Q: The target is a tetratricopeptide repeat protein 1-like sequence from Pentapetalae: MHLNKEKYDNTVKECTKALDLNPVYIKALVRRGEAHEKLEHFEEAIADMKKILEIDPSNDQARKAIRRLEPLAAEKREMMKR

The starting minibinder is: MSVKEILERMSDSERAAAIRIVSEKEAKGLSFDDALEAAVEELYPEVKGEDFEDHLIAVFIVVMEQAQKEAQ

All structures and binding outcomes here are computed, not measured.

The first step is p.Asp33Arg, in binder helix 3, where Asp33 grazes target Tyr25. Is the variant predicted to match or beat the starting baseline?

A: No, it falls short, and the model cannot place it reliably. The charge reverses, but so faint a contact does not explain the loss.

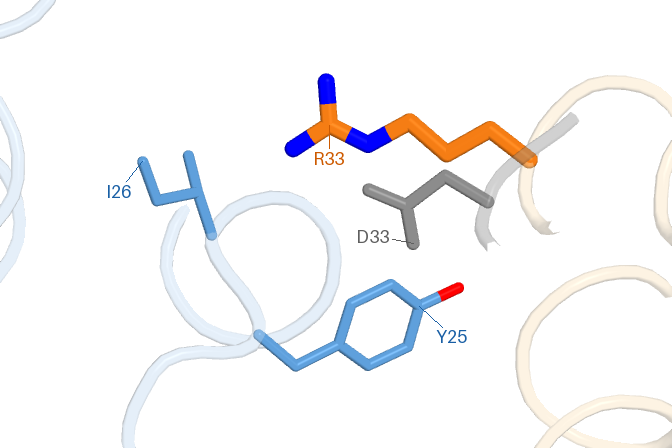
The p.Asp33Arg site beside target Tyr25 and Ile26, with the old side chain gray, the new one orange and target residues blue. These views use one predicted model apiece and draw its polar contacts as dashes; the discussion ignores those that don't recur across predictions.

Q: Next come p.Lys4Ser in helix 1 and p.Glu53Asp in helix 4. Lys4 rests against target Asn10 and Glu14; Glu53 forms a salt bridge with target Lys27. Is the binder likely to be stickier?

A: Yes, likely far stickier, and this becomes the baseline. Ser4 hydrogen-bonds to target Asn10 and Glu14, while binder Ser2 and Val3 also engage Asn10, and Glu50 bonds to target Tyr8. Asp53 loses the bridge and sits near like-charged target Glu34. Small serine may let helix 1 settle closer, though neither substitution is tested alone.

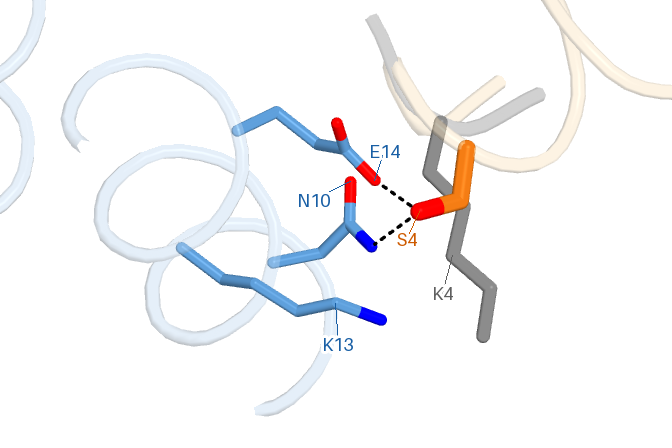
The p.Lys4Ser site with target Asn10, Lys13 and Glu14.

Q: Binder Glu37 bridges to target Lys27; Glu65 bridges to target Lys17 and touches Leu21. After p.Glu37Tyr and p.Glu65Asp, how does predicted binding compare?

A: It is far worse than the baseline. Tyr37 keeps no lasting contact, and shorter Asp65 hardly reaches its partners. Either lost bridge could be responsible.

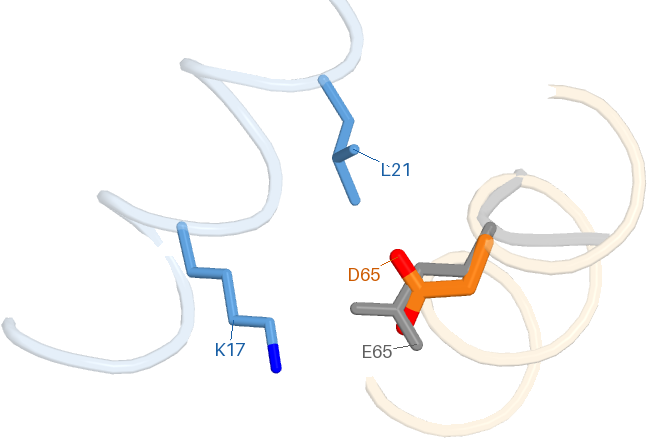
The p.Glu65Asp site with target Lys17 and Leu21.

Q: Binder Glu50 bridges to target Lys7 and Arg31 and hydrogen-bonds to Tyr8. Does p.Glu50Gln, with p.Glu37Leu at the partner of target Lys27, strengthen the predicted hold?

A: No, it weakens greatly, with no dependable pose. Both substitutions remove a negative charge facing positive target residues, a plausible cause.

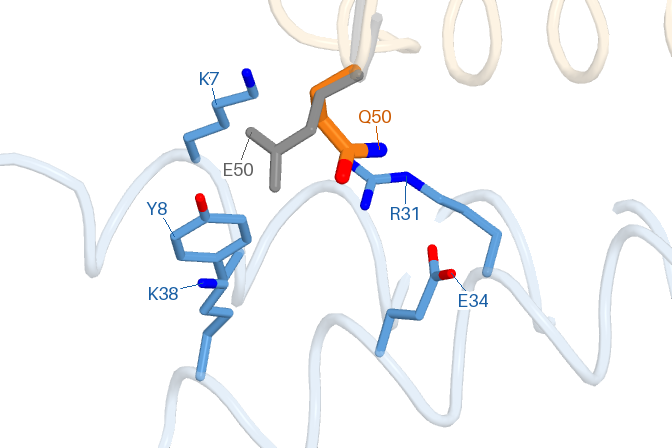
The p.Glu50Gln variant laid onto the earlier pose, near target Lys7, Tyr8 and Arg31.

Q: Binder Val3 contacts target Glu14 and bonds through the backbone to Asn10; Gln68 brushes target Leu21. Where does p.Val3Phe with p.Gln68Val land in the predictions?

A: Far below the baseline, with its placement uncertain. An aromatic ring may crowd position 3, but Val68 could contribute.

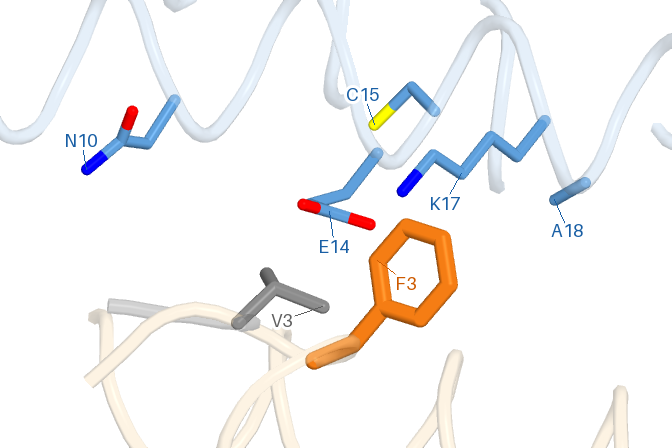
The p.Val3Phe site near target Asn10, Glu14 and Ala18.

Q: Binder Asp54, in helix 4, pairs with target Arg31. Is p.Asp54His expected to give the target a stronger partner?

A: No, a much weaker one, with no trustworthy pose. Histidine is bulkier and lacks the negative charge that probably suits this spot.

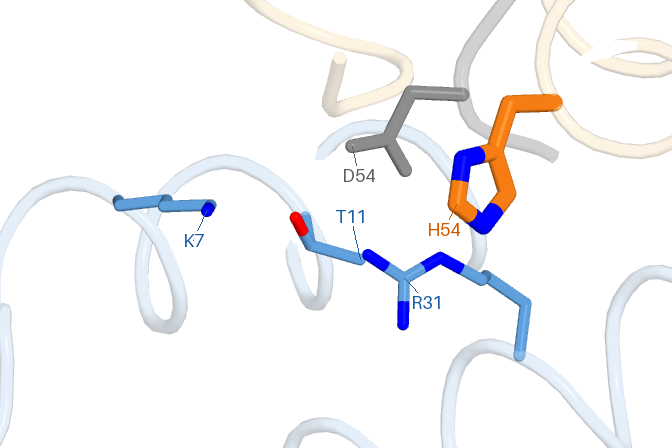
The p.Asp54His site with target Lys7, Thr11 and Arg31.

Q: Binder Glu50 holds target Lys7, Tyr8 and Arg31, while Asp53 lies near target Glu34. Does p.Glu50Ser with p.Asp53Lys reach the baseline's predicted level?

A: No, it falls far short, and no clear pose emerges. Lysine might ease the repulsion from Glu34, but losing Glu50's bridges could outweigh that.

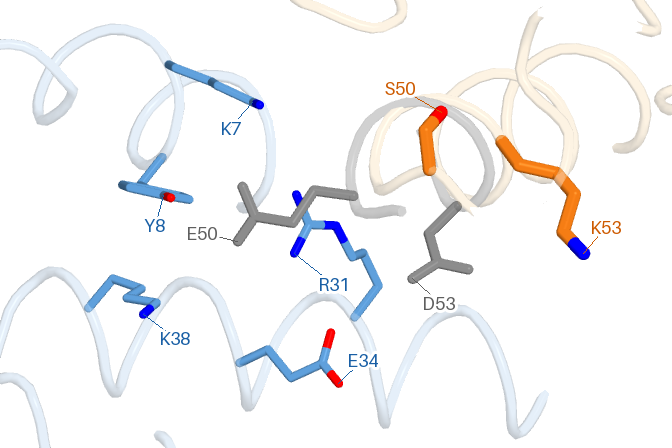
The p.Glu50Ser and p.Asp53Lys variant laid onto the earlier pose, near target Lys7, Arg31 and Glu34.

Q: Binder His55, in helix 4, has no persistent target contact. Is p.His55Phe likely to make the binder stickier?

A: No, likely far less sticky. Phe55 also stays off the target, yet binder residues 2 to 4 lose contacts with target Asn10. The effect seems indirect, perhaps through shifted helix packing.

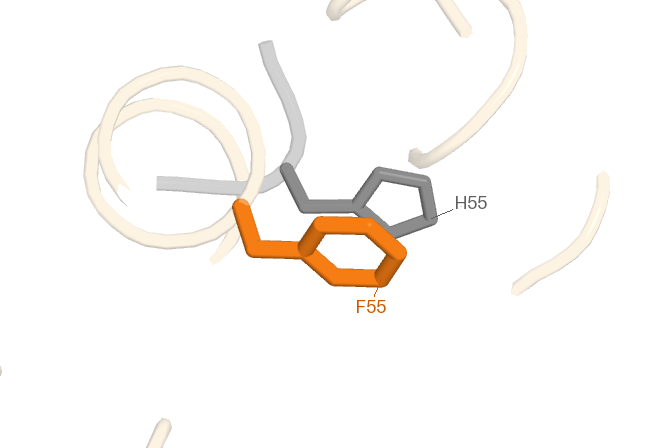
The p.His55Phe site, with no target residue close enough to draw.

Q: With p.Glu37Asp alone, at the helix 3 residue that bridges to target Lys27, how does modelled binding compare?

A: It is better, and Asp37 joins the baseline. The bridge survives, unlike with tyrosine. The contacts do not explain the gain, though a shorter side chain may give up less flexibility on binding.

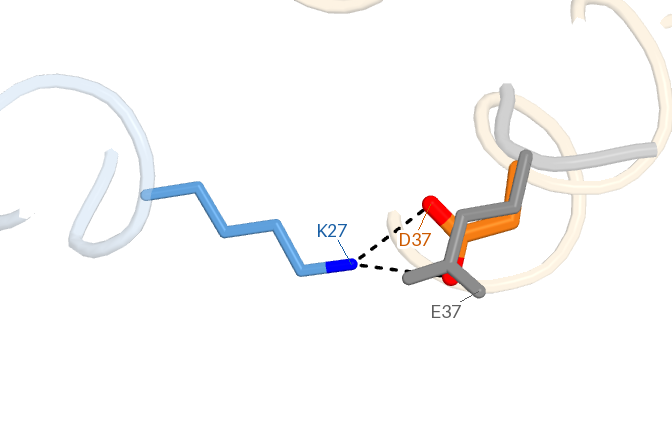
The p.Glu37Asp site with target Lys27.

Q: Binder Leu36 lies against target Tyr25, and Asp54 now bridges to both target Lys7 and Arg31. Do p.Leu36His and p.Asp54Thr strengthen predicted binding?

A: No, it gets much weaker. His36 leaves Tyr25, Thr54 keeps only a hydrogen bond to Arg31, and helix 1 loses contacts with target Asn10. Lost hydrophobic contact and lost charge may both matter.

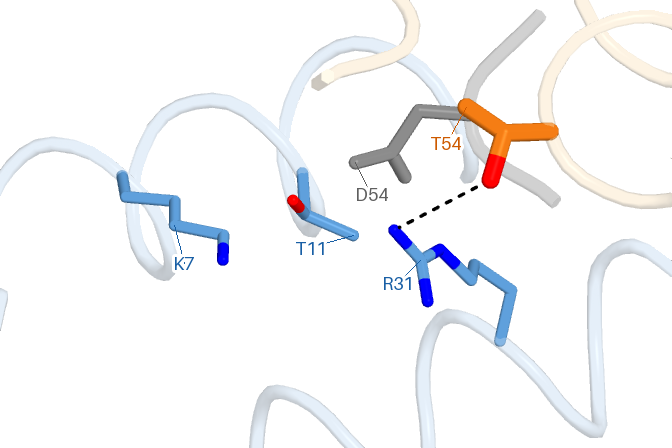
The p.Asp54Thr site with target Lys7, Thr11 and Arg31.

Q: Binder Ser4 hydrogen-bonds to target Asn10 and Glu14. Where is p.Ser4Gln predicted to land?

A: Below the baseline. Gln4 keeps Asn10 but loses Glu14, and binder Asp51 and Asp54 lose bridges to target Lys7. As with the original lysine, a long side chain seems to fit less well.

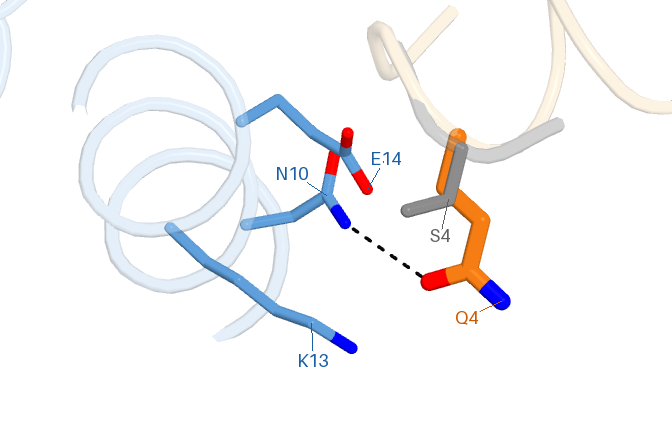
The p.Ser4Gln site with target Asn10, Lys13 and Glu14.

Q: Is p.Asp54Glu, at the residue bridging target Lys7 and Arg31, expected to make a stronger partner?

A: No, a far weaker one that the model cannot dock with confidence. The charge is unchanged, so length probably matters too.

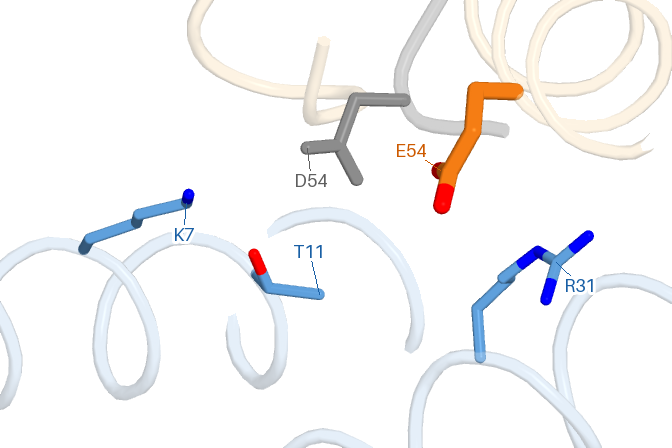
The p.Asp54Glu site with target Lys7, Thr11 and Arg31.

Q: Does p.Asp54Gln, facing the same target Lys7 and Arg31, at least equal the baseline in the predictions?

A: No, it falls far short, again without a reliable pose. Glutamine has neither aspartate's charge nor its short reach, and both appear important.

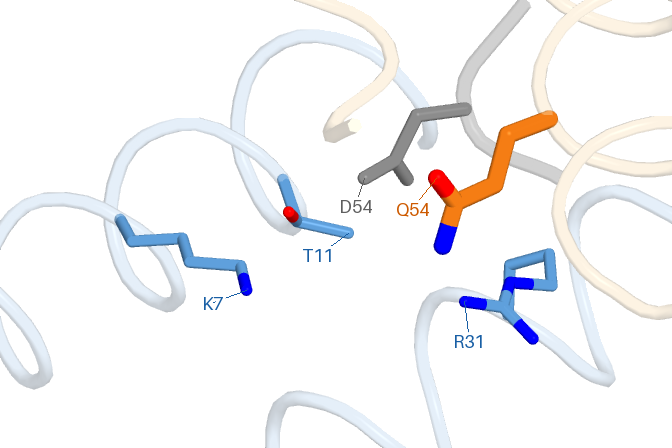
The p.Asp54Gln site with target Lys7, Thr11 and Arg31.

Q: Binder Ile61, in helix 4, nestles against target Lys17, Ala18 and Leu21. Is p.Ile61Val likely to be stickier?

A: No, likely less sticky. Val61 retains only Ala18, suggesting that isoleucine's extra carbon helps fill this patch.

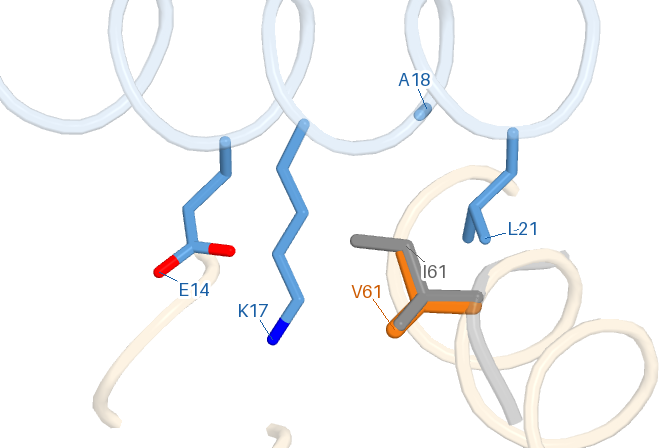
The p.Ile61Val site with target Glu14, Lys17, Ala18 and Leu21.

Q: Binder Val3 meets target Asn10 and Glu14, and Gln68 skims target Leu21. Following p.Val3Lys and p.Gln68Ser, how does computed binding compare?

A: It is worse. Neither new residue holds a contact, and binder Ser4 loses its bond to target Glu14. Position 3 may prefer a compact hydrophobic group, though the pairing leaves that uncertain.

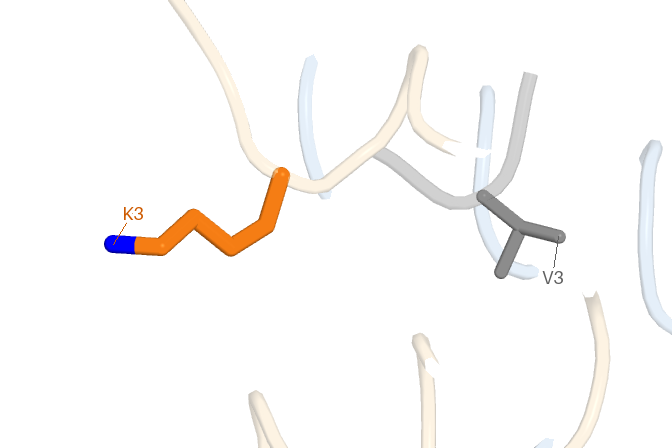
The p.Val3Lys site, with the old binder laid onto the new pose and no target residue close enough to draw.

Q: Does p.Val3Ile, at that same contact with target Asn10 and Glu14, strengthen the predicted hold?

A: Yes, and it enters the baseline. Ile3 keeps both contacts and adds target Thr11. It probably fills a little more space while preserving valine's branched shape, which phenylalanine and lysine lack.

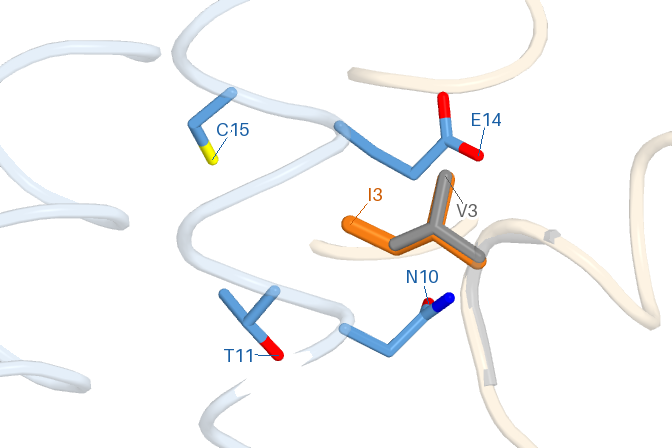
The p.Val3Ile site with target Asn10, Thr11, Glu14 and Cys15.

Q: Binder Leu7, in helix 1, only grazes target Glu14. Where does p.Leu7Phe land in the predictions?

A: On par, so leucine stays. Phe7 merely brushes target Lys17, suggesting a peripheral position.

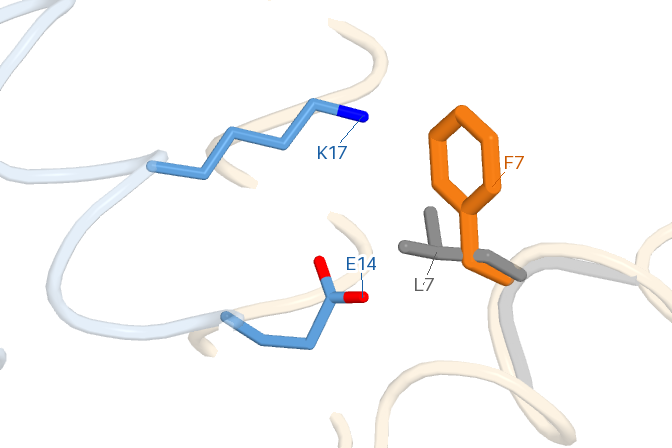
The p.Leu7Phe site with target Glu14 and Lys17.

Q: With Ile3 in place, binder Asp54 still bridges to target Lys7 and Arg31. Is p.Asp54Glu expected to make a stronger partner now?

A: No, a far weaker one. Glu54 keeps Lys7 but loses Arg31, and binder Glu50 loses its bond to target Tyr8. The longer chain apparently disturbs this network.

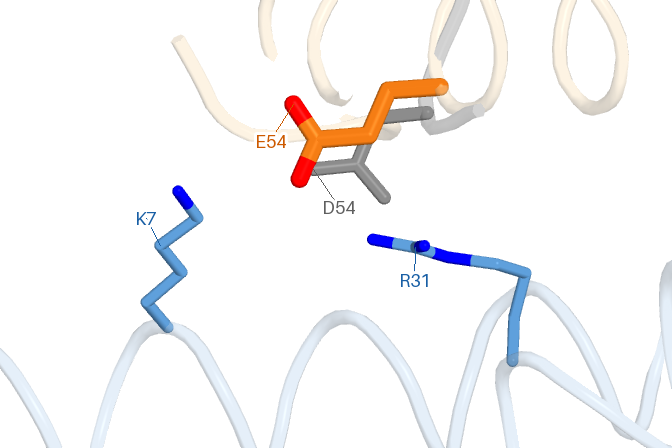
The p.Asp54Glu site with target Lys7 and Arg31.

Q: Does p.Leu7Lys, at the binder's light contact with target Glu14, reach the baseline's predicted level?

A: Yes, it matches it, and the baseline stays. The new lysine bridges to Glu14, which binder Ile61 now also touches. An exposed salt bridge may barely repay the cost of shedding water.

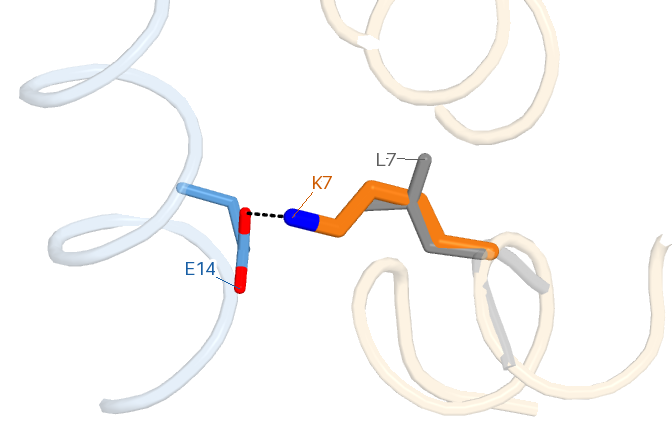
The p.Leu7Lys site with target Glu14.

Q: Which design is best overall?

A: The one carrying p.Val3Ile, p.Lys4Ser, p.Glu37Asp and p.Glu53Asp, predicted to bind far better than the start, with a confidently modelled interface: MSISEILERMSDSERAAAIRIVSEKEAKGLSFDDALDAAVEELYPEVKGEDFDDHLIAVFIVVMEQAQKEAQ

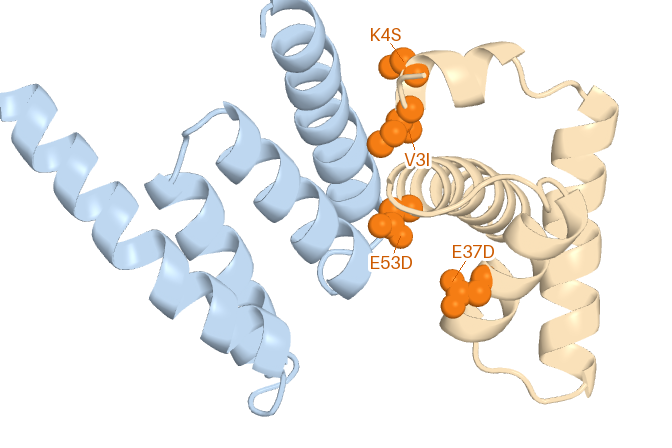
The final complex, with the target pale blue, the binder pale orange and side chains that differ from the start as orange spheres.

Q: What does this target want from a binder?

A: The predictions favor acids facing its basic residues: binder Glu50 and Asp54 against target Lys7 and Arg31, Asp37 against target Lys27, and probably Glu65 against target Lys17. In helix 1, they favor branched Ile3 and small, polar Ser4 against target Asn10, Thr11 and Glu14.

Hydrophobic binder residues Leu36, Leu56, Ile57, Phe60, Ile61 and Met64 cover the surface around target Ala18, Leu21, Tyr25 and Ala28, though only Ile61 is tested alone. Binder position 7 tolerates both alternatives without gain.

The predictions discourage replacing Asp54, even with glutamate, removing the other bridging charges, lengthening residue 4 or shrinking residue 61. They also disfavor Arg33 and Phe55, although the original residues there make little or no target contact.